A helical minibinder against methionine synthase

The starting design was a 70-residue minibinder that laid two helices against methionine synthase from Eubacteriales, or possibly a single domain of that enzyme.

Target sequence: MSEKLTNAMAELDEDLVFSTVKELQESGTPALEIIAALQKGMDIIGERFEAKDYFLSELILSGDVFSSAVALLGDSFSADTPKLGTVVMGTVKDDIHNIGKDIVVSLLSCNGFKVVDVGIDAPAEKFIEAINRHNPQVIGMSCLLTSCFDSMKNIIEEIDKAGLREGRKILIGGGTITGTVSEYVKADAYTNSAQQAVPLCKKLMNIA

Starting binder sequence: SKYAGMSPEEKERERARLTERYHSMLMSVIERFYRKIANGEYISEEEFRNFLSTLRIIIEEAEEVLREVQ

Here is the predicted structure of the unmutated complex.
């Protein structure tokens, strides 16, 4: 696996990422091996973010660089890249804090999930529409304000009332989220660390 | 804070490094967007709004982070 490509990605050195991808293609390196090296770079970026060496800006740009690099492998390959599953993600109604949600969206997208972002201040109707349209395995809800736990509970209740909960898992996240909150709103899993969103989604979807 | 133990010289060096990093990230976003225009690609209103939103996030974060180094 190309250490040069991994390091270029981790440093967000776009020109070096793109030139190295092209070099690897021309030398016959399999596309999945190229994607694995890029993903390893994304993992390093996530570690740097957790260590507060990188910030939200780096996470946002990493998603763009990763997508652009994968596009160099060809449009048909990009369409044929297997997705691990689909996640609907949003910040619950009455909460406009987008940073935690955006971090999770970026991490999930870069780890092979299809993510449908319904935005901030999202009422139950936006979640329900996205579920019907995209048939996700996981429904993710972000909440930073403790005053919004009842909004979260209501959204989950409306999803259940609509008959859309069976066959799906609900993951909640945010700095104020605890196991007590998860039980109160009847979520299937919770986290207060964005980096845990990927392994939790894999676990909820029964992926190794 | 991460910066509390730094000397004035260390803080000045870190401010310069962060300034250069945020400048580089802003230029990356701008150059990528302008390459689409130069290539004749269609830019939707949503794409333009996302471009502006990304610039705003980077700028606001840069201001906050640089303030913390002072």
């Amino acid at each position: 696996m190309s250490e040069k490509l991994t390091n270029a990605m981790a440093e967000l050195d776009e020109d070096l990422v793109f030139s190295t991808v092209k070099e690897l293609q021309e030398s016959g390196t399999p596309a999945l091996e190229i994607i694995a090296a890029l993903q390893k770079g994304m993992d390093i970026i996530g570690e740097r973010f957790e260590a507060k060496d990188y910030f939200l800006s780096e996470l946002i740009l990493s998603g763009d660089v990763f997508s652009s690099a994968v596009a160099l492998l060809g449009d048909s390959f990009s369409a044929d890249t297997p997705k691990l599953g689909t996640v609907v993600m949003g910040t619950v109604k009455d909460d406009i804090h987008n940073i935690g949600k955006d971090i999770v969206v970026s991490l999930l997208s870069c780890n092979g999930f299809k993510v449908v972002d319904v935005g901030i201040d999202a009422p139950a109707e936006k979640f329900i529409e996205a579920i019907n349209r995209h048939n996700p395995q996981v429904i993710g809800m972000s909440c930073l304000l403790t005053s919004c736990f009842d909004s979260m509970k209501n959204i989950i209740e409306e999803i259940d009332k609509a008959g859309l909960r069976e066959g799906r898992k609900i993951l909640i996240g945010g700095g104020t989220i605890t196991g007590t909150v998860s039980e109160y709103v009847k979520a299937d899993a919770y986290t207060n660390s964005a980096q845990q969103a990927v392994p939790l989604c894999k676990k909820l979807m029964n992926i190794a | 804070s991460k910066y509390a133990g730094m000397s004035p010289e260390e803080k000045e060096r870190e401010r310069a490094r962060l300034t250069e990093r945020y400048h580089s990230m802003l230029m990356s976003v701008i150059e990528r967007f302008y390459r689409k225009i130069a290539n004749g690609e269609y830019i939707s209103e949503e794409e333009f709004r996302n471009f502006l939103s990304t610039l705003r996030i980077i700028i606001e974060e840069a201001e906050e982070v640089l303030r913390e180094v002072q």

All structures and effects described here were model-based predictions, untested by experiment.

The site combined acidic side chains with exposed hydrophobic ones. On the binder's first helix, Arg21 packed against target Tyr54 and paired with Glu58, while Met25 lay on target Ser57, Glu58 and Leu61. Binder Ser28 hydrogen-bonded to target Glu14, and Arg32 formed salt bridges with target Glu14 and Asp64. On the second helix, Ile57 rested on target Ile60, Val65 on target Phe55, and Glu61 hydrogen-bonded to target Leu56 and Ser57. Near the binder's amino terminus, Lys2 held target Lys52 and Asp53. Each substitution was made in the binder, on the running best.

For the variant with arginine 21 to tyrosine and isoleucine 57 to lysine, predicted affinity declined. No reliable pose emerged. Tyrosine could not reproduce the salt bridge to target Glu58, and lysine brought a charge to a position facing target Ile60, so either could have been responsible.

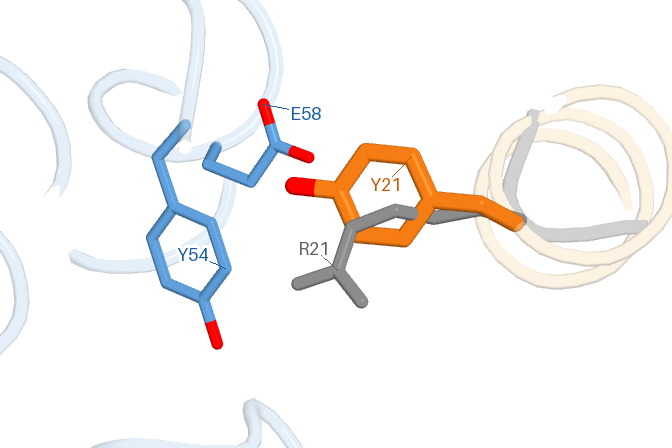
Arginine 21 to tyrosine, laid onto the earlier pose by target Tyr54 and Glu58, with the old side chain gray, the new one orange and target residues blue. Here and below, any dashes link polar atoms that lie close in one sampled model; the discussion ignores those that don't recur across predictions.

With serine 28 to methionine, the modelled interaction was reinforced. The hydrogen bond to target Glu14 gave way to packing against the same residue, although binder Arg21 stopped packing on target Glu58. An exposed hydrogen bond competes with water, and the longer, nonpolar side chain probably gained more by covering surface. Met28 was carried forward.

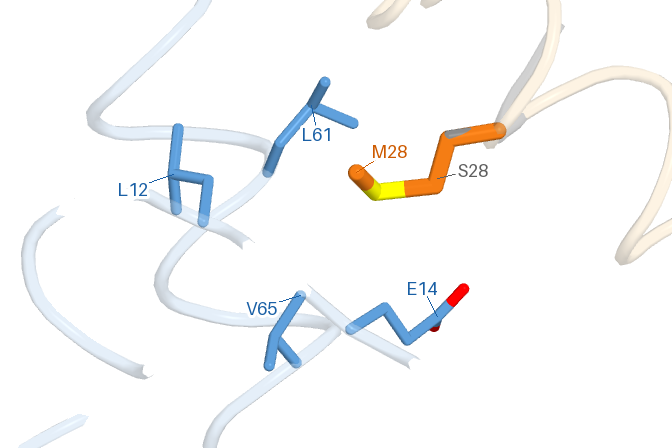
Serine 28 to methionine near target Leu12, Glu14, Leu61 and Val65.

In silico, arginine 32 to histidine with isoleucine 57 to asparagine lowered affinity sharply. The model could not place this binder with confidence. Histidine, short and mostly neutral, was unlikely to sustain the salt bridges to target Glu14 and Asp64, while polar asparagine seemed ill suited to packing on target Leu56 and Ile60.

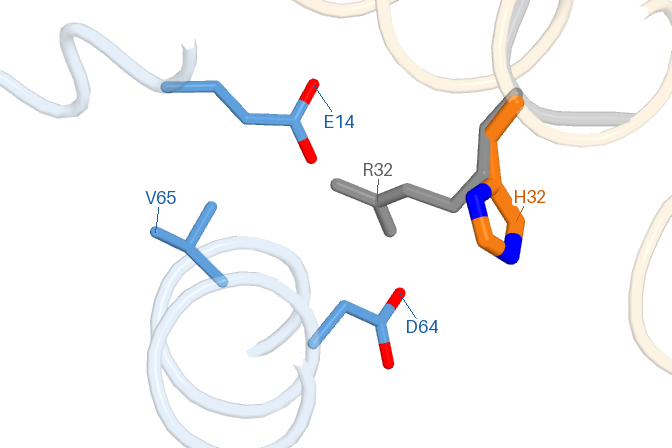
Arginine 32 to histidine, laid onto the earlier pose near target Glu14, Asp64 and Val65.

Versus the running best, arginine 21 to lysine with valine 65 to tryptophan was predicted to bind far worse. The pose again became uncertain. Arg21 had been hydrogen-bonding to the backbone of target Asp53 while pairing with Glu58, a double task that is harder for lysine's single amino group. Tryptophan may also have crowded target Phe55.

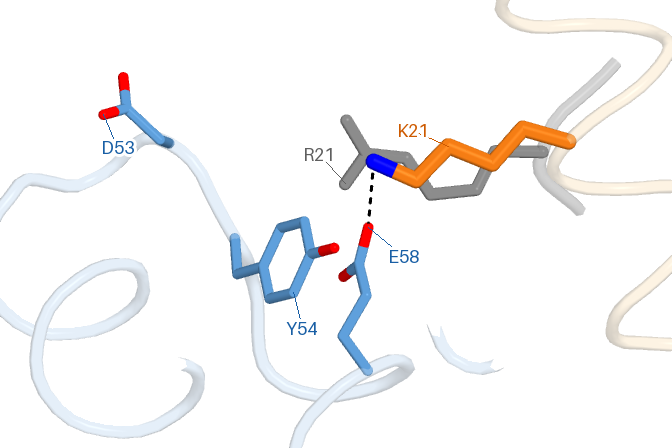
Arginine 21 to lysine beside target Asp53, Tyr54 and Glu58.

For the arginine 21 to glutamine variant, computed affinity fell steeply. With no dependable pose, the new contacts were unknown, but a shorter, neutral side chain necessarily gave up the salt bridge to target Glu58. In this setting, nothing appeared to compensate.

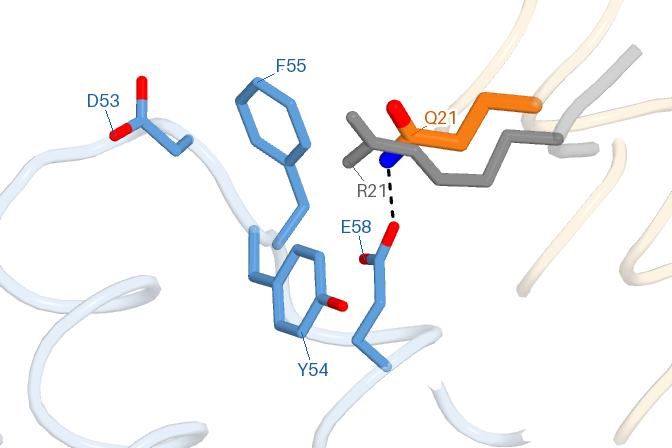
Arginine 21 to glutamine among target Asp53, Tyr54, Phe55 and Glu58.

When arginine 21 to glutamine was combined with tyrosine 22 to phenylalanine, the predicted interaction was strengthened. Gln21 hydrogen-bonded to target Glu58 and the Asp53 backbone, and packed on Phe55. Tyr22 had only grazed target Phe55 and Ser57, whereas Phe22 packed on Phe55. Binder Leu18 joined it there, and Met28 reached target Leu61. Since glutamine alone had fared badly, removing the tyrosine hydroxyl made the difference in this background, perhaps by letting the ring settle into a nonpolar cluster. Both substitutions were kept.

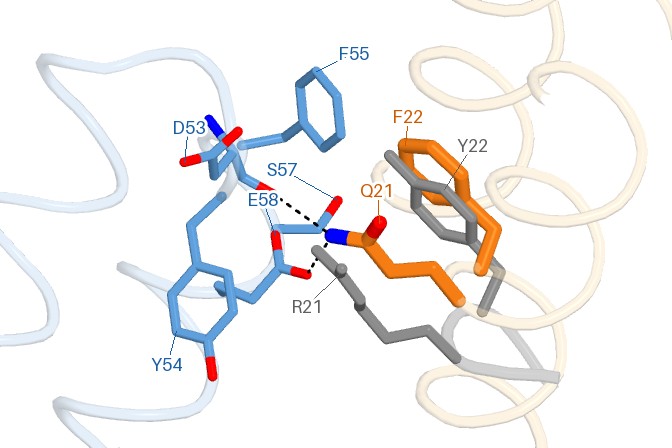
Arginine 21 to glutamine and tyrosine 22 to phenylalanine, with target Asp53, Tyr54, Phe55, Ser57 and Glu58.

Glutamine 21 to glutamate with phenylalanine 22 to isoleucine was expected to lower affinity greatly. No convincing complex formed in the model. Glutamate lacked the amide's hydrogen-bond donor and would have brought negative charge toward target Asp53 and Glu58, while isoleucine removed the ring that had lain on target Phe55.

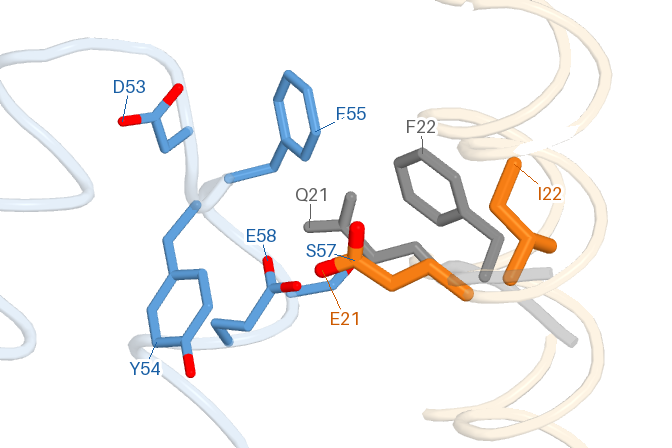
Glutamine 21 to glutamate and phenylalanine 22 to isoleucine, laid onto the earlier pose by target Asp53, Phe55 and Glu58.

Against the running best, phenylalanine 22 to glutamate with threonine 54 to isoleucine bound far worse in the prediction. Its placement was unresolved. Binder Thr54, on the second helix, had only brushed target Leu61. A carboxylate facing target Phe55 was the more obvious liability, though the two effects could not be separated.

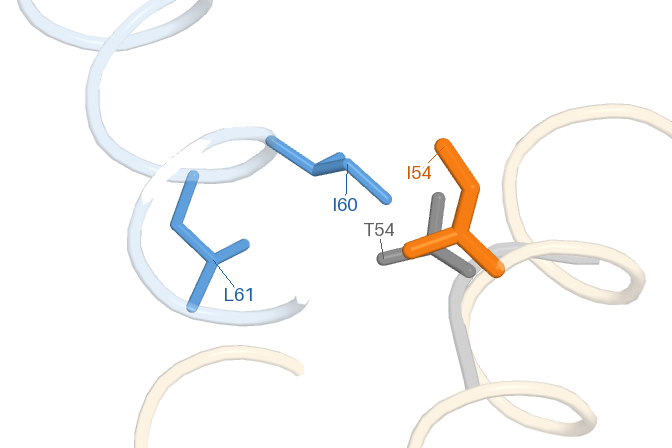
Threonine 54 to isoleucine, laid onto the earlier pose near target Ile60 and Leu61.

For the variant with phenylalanine 22 to glutamine and methionine 28 to tyrosine, modelled affinity dropped markedly. It too lacked a trustworthy pose. Glutamine put a polar group where a ring had covered target Phe55, and rigid tyrosine may not have fitted where flexible methionine had met target Leu61.

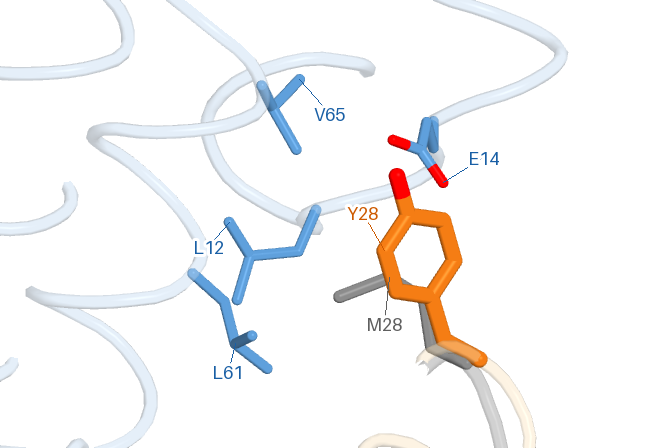
Methionine 28 to tyrosine, laid onto the earlier pose among target Leu12, Glu14, Leu61 and Val65.

Owing to glutamine 21 to lysine, the computed interaction was undermined. Lysine packed on target Phe55 and formed a salt bridge with Glu58, but lost the hydrogen bond to the Asp53 backbone. Binder Lys2 also lost its salt bridge to target Asp53, and Met28 its packing on target Leu61. A complementary charge apparently did not repay these losses.

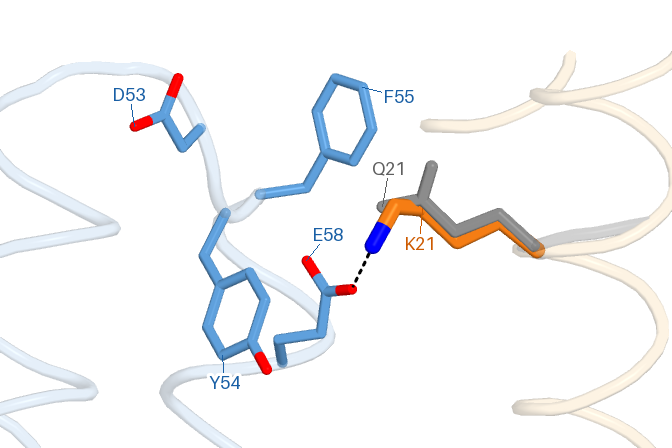
Glutamine 21 to lysine by target Asp53, Tyr54, Phe55 and Glu58, with the old binder laid onto the new pose.

In silico, tyrosine 3 to tryptophan with asparagine 50 to histidine raised affinity. In the amino-terminal loop, Tyr3 had skimmed target Phe55, and Trp3 made no lasting contact. On the second helix, Asn50 had not engaged the target, but His50 packed against and hydrogen-bonded to target Asp64. That contact was the likelier source of the gain, although neither substitution was tried alone. Both entered the running best.

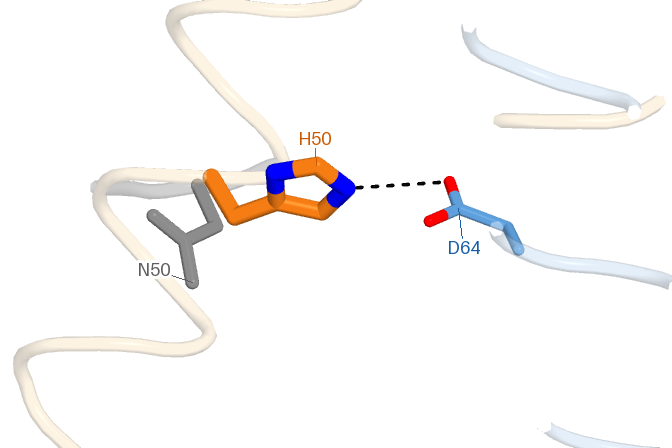
Asparagine 50 to histidine beside target Asp64, with the old binder laid onto the new pose.

Versus the running best, arginine 32 to lysine with glutamate 64 to aspartate was predicted to bind about equally well. Lys32 kept the salt bridge to target Glu14, lost the one to target Asp64 and hydrogen-bonded to Ser68. Binder position 64 had no steady contact with either side chain. Binder Arg35 gained target Asp15 as a partner, while Met28 left target Leu12. The exchanges seemed to balance, and the variant was not retained.

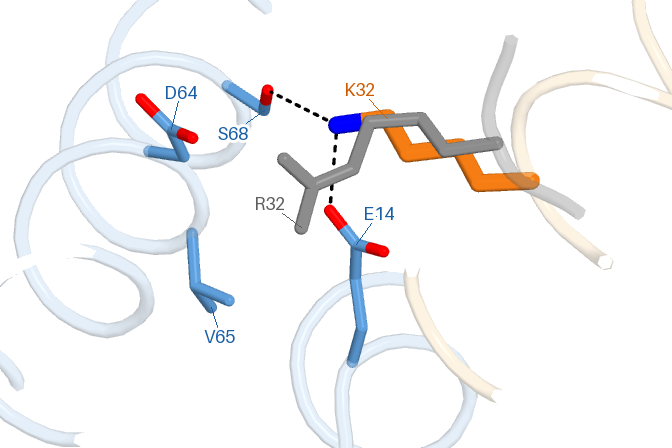
Arginine 32 to lysine near target Glu14, Asp64, Val65 and Ser68.

For the variant with methionine 25 to leucine and valine 29 to leucine, predicted affinity improved. Leu25 still packed on target Glu58 and Leu61, though no longer on Ser57. Leu29, one carbon larger than valine, turned a marginal contact with target Leu61 into firm packing. Binder Thr54 also settled on target Ile60, and Arg35 paired with target Asp15. The two leucines, a helical turn apart, plausibly enclosed target Leu61 better, and they were carried forward together.

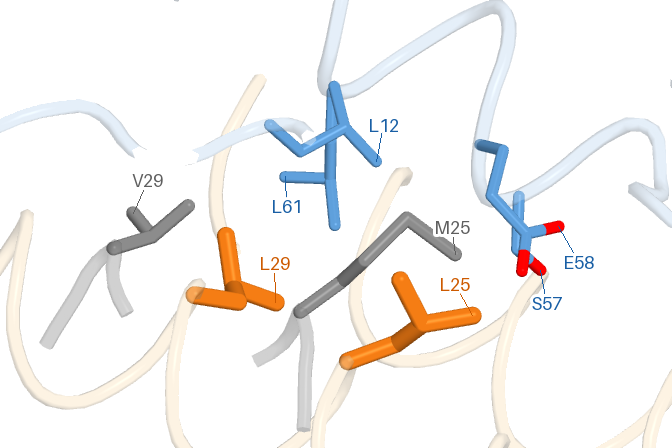
Methionine 25 to leucine and valine 29 to leucine, with target Leu12, Ser57, Glu58 and Leu61.

With lysine 2 to glutamine, the modelled interaction was essentially undisturbed. Glutamine merely packed on target Lys52, giving up a hydrogen bond to its backbone and the salt bridge with Asp53. These contacts from a loop probably contributed little, and Lys2 stayed.

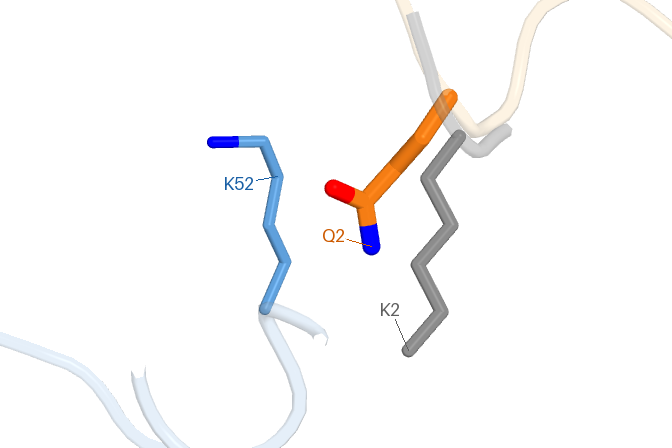
Lysine 2 to glutamine beside target Lys52, with the old binder laid onto the new pose.

Glutamate 31 to arginine was not expected to alter affinity appreciably. Neither side chain at this first-helix position held a steady contact, so reversing the charge found no partner despite the acidic site. Glu31 remained.

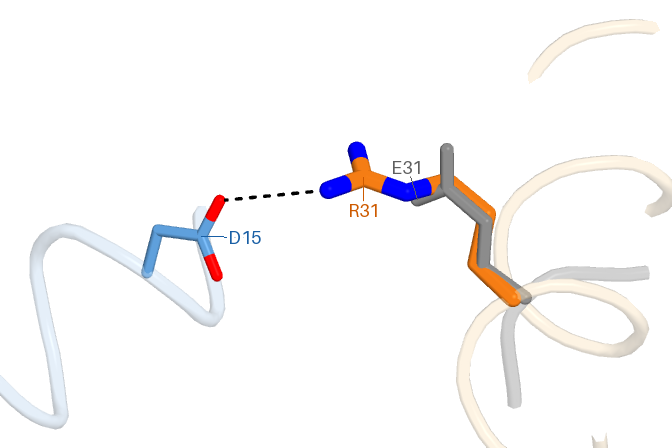
Glutamate 31 to arginine near target Asp15.

Compared with the running best, glutamate 31 to arginine with glutamate 47 to isoleucine bound about as well in the model. Position 47, on the second helix, also made no sustained contact before or after, so the added hydrophobic group presumably had no target surface to cover. Neither substitution was kept.

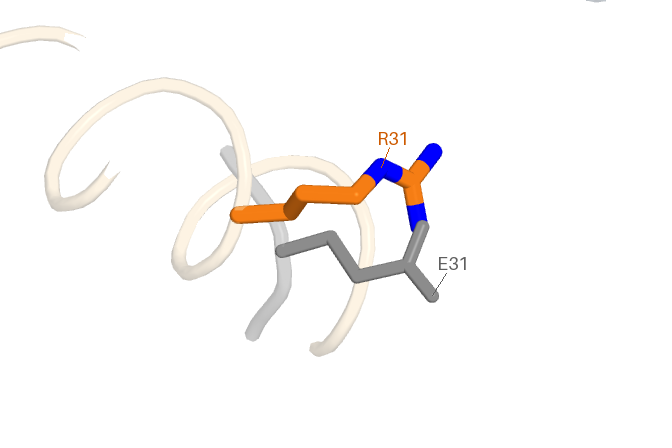
Glutamate 31 to arginine, with no target residue close enough to be drawn.

For the variant with isoleucine 58 to valine and glutamate 61 to isoleucine, computed affinity declined severely. No pose could be assigned with confidence. Binder Ile58 had only lightly touched target Ser57 and Leu61. Binder Glu61, however, had packed on target Phe55 and Leu56 and hydrogen-bonded to the Leu56 and Ser57 backbone and the Ser57 side chain. Isoleucine could make none of those bonds, which probably accounted for much of the loss.

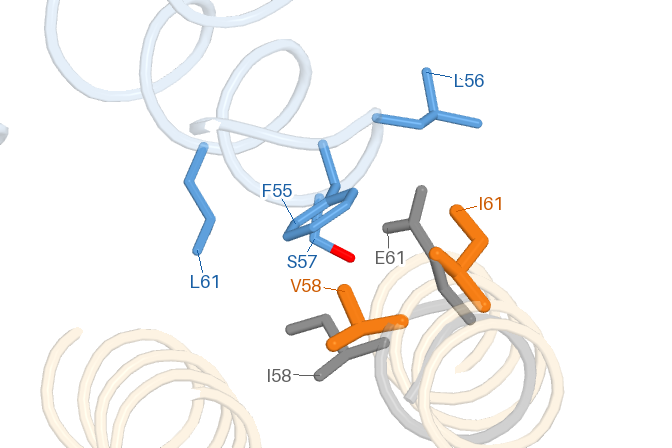
Isoleucine 58 to valine and glutamate 61 to isoleucine, laid onto the earlier pose by target Phe55, Leu56, Ser57 and Leu61.

With glutamine 21 to phenylalanine, the predicted interaction was greatly weakened. The ring packed on target Phe55 and Glu58 but forfeited the hydrogen bonds to Glu58 and the Asp53 backbone. Binder Lys2, Met28 and Arg35 also lost their contacts with target Asp53, Leu12 and Asp15, respectively. The ring that suited position 22 thus seemed unsuited to its neighbor, which faced polar groups.

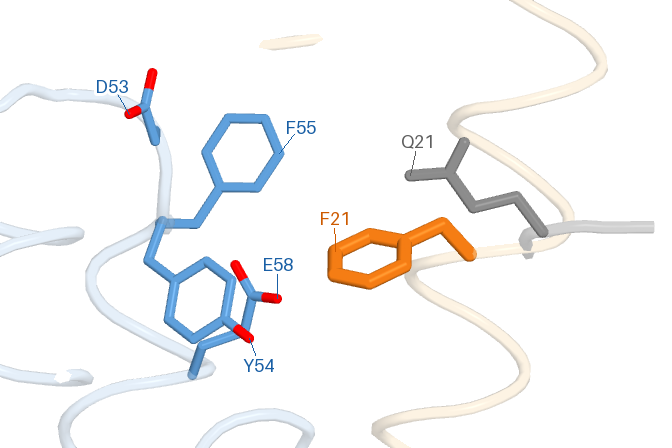
Glutamine 21 to phenylalanine among target Asp53, Tyr54, Phe55 and Glu58.

The best design overall carried Trp3, Gln21, Phe22, Leu25, Met28, Leu29 and His50. It was predicted to bind far better than the starting design, through a confidently modelled interface.

Final binder sequence: SKWAGMSPEEKERERARLTEQFHSLLMMLIERFYRKIANGEYISEEEFRHFLSTLRIIIEEAEEVLREVQ

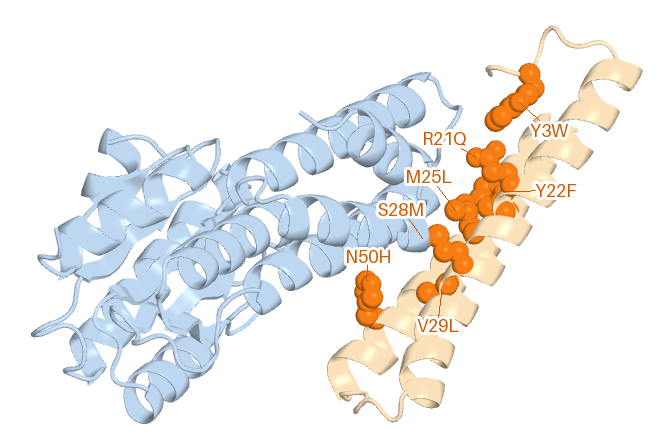
The final complex, with the target pale blue, the binder pale orange and side chains differing from the start as orange spheres.

The predictions favored nonpolar cover for the target's exposed hydrophobic residues: binder Leu18, Phe22 and Val65 on target Phe55, Leu25 and Leu29 on target Leu61, Met28 on target Leu12, and Ile57 on target Leu56 and Ile60. Around these, they favored well-placed polar groups. Binder position 21 did best with a donor reaching both target Glu58 and the Asp53 backbone, glutamine serving only alongside Phe22. The best design also kept binder Glu61 on target Leu56 and Ser57, and met target Glu14, Asp15 and Asp64 with Arg32, Arg35 and His50; lysine appeared tolerable at position 32.

The predictions argued against phenylalanine or lysine at binder position 21. Less certainly, because the substitutions came in pairs, they disfavored polar or charged residues at positions 22 and 57 and the loss of the carboxylate at 61. The changes of charge tried at peripheral positions 2, 31 and 47 offered no predicted benefit.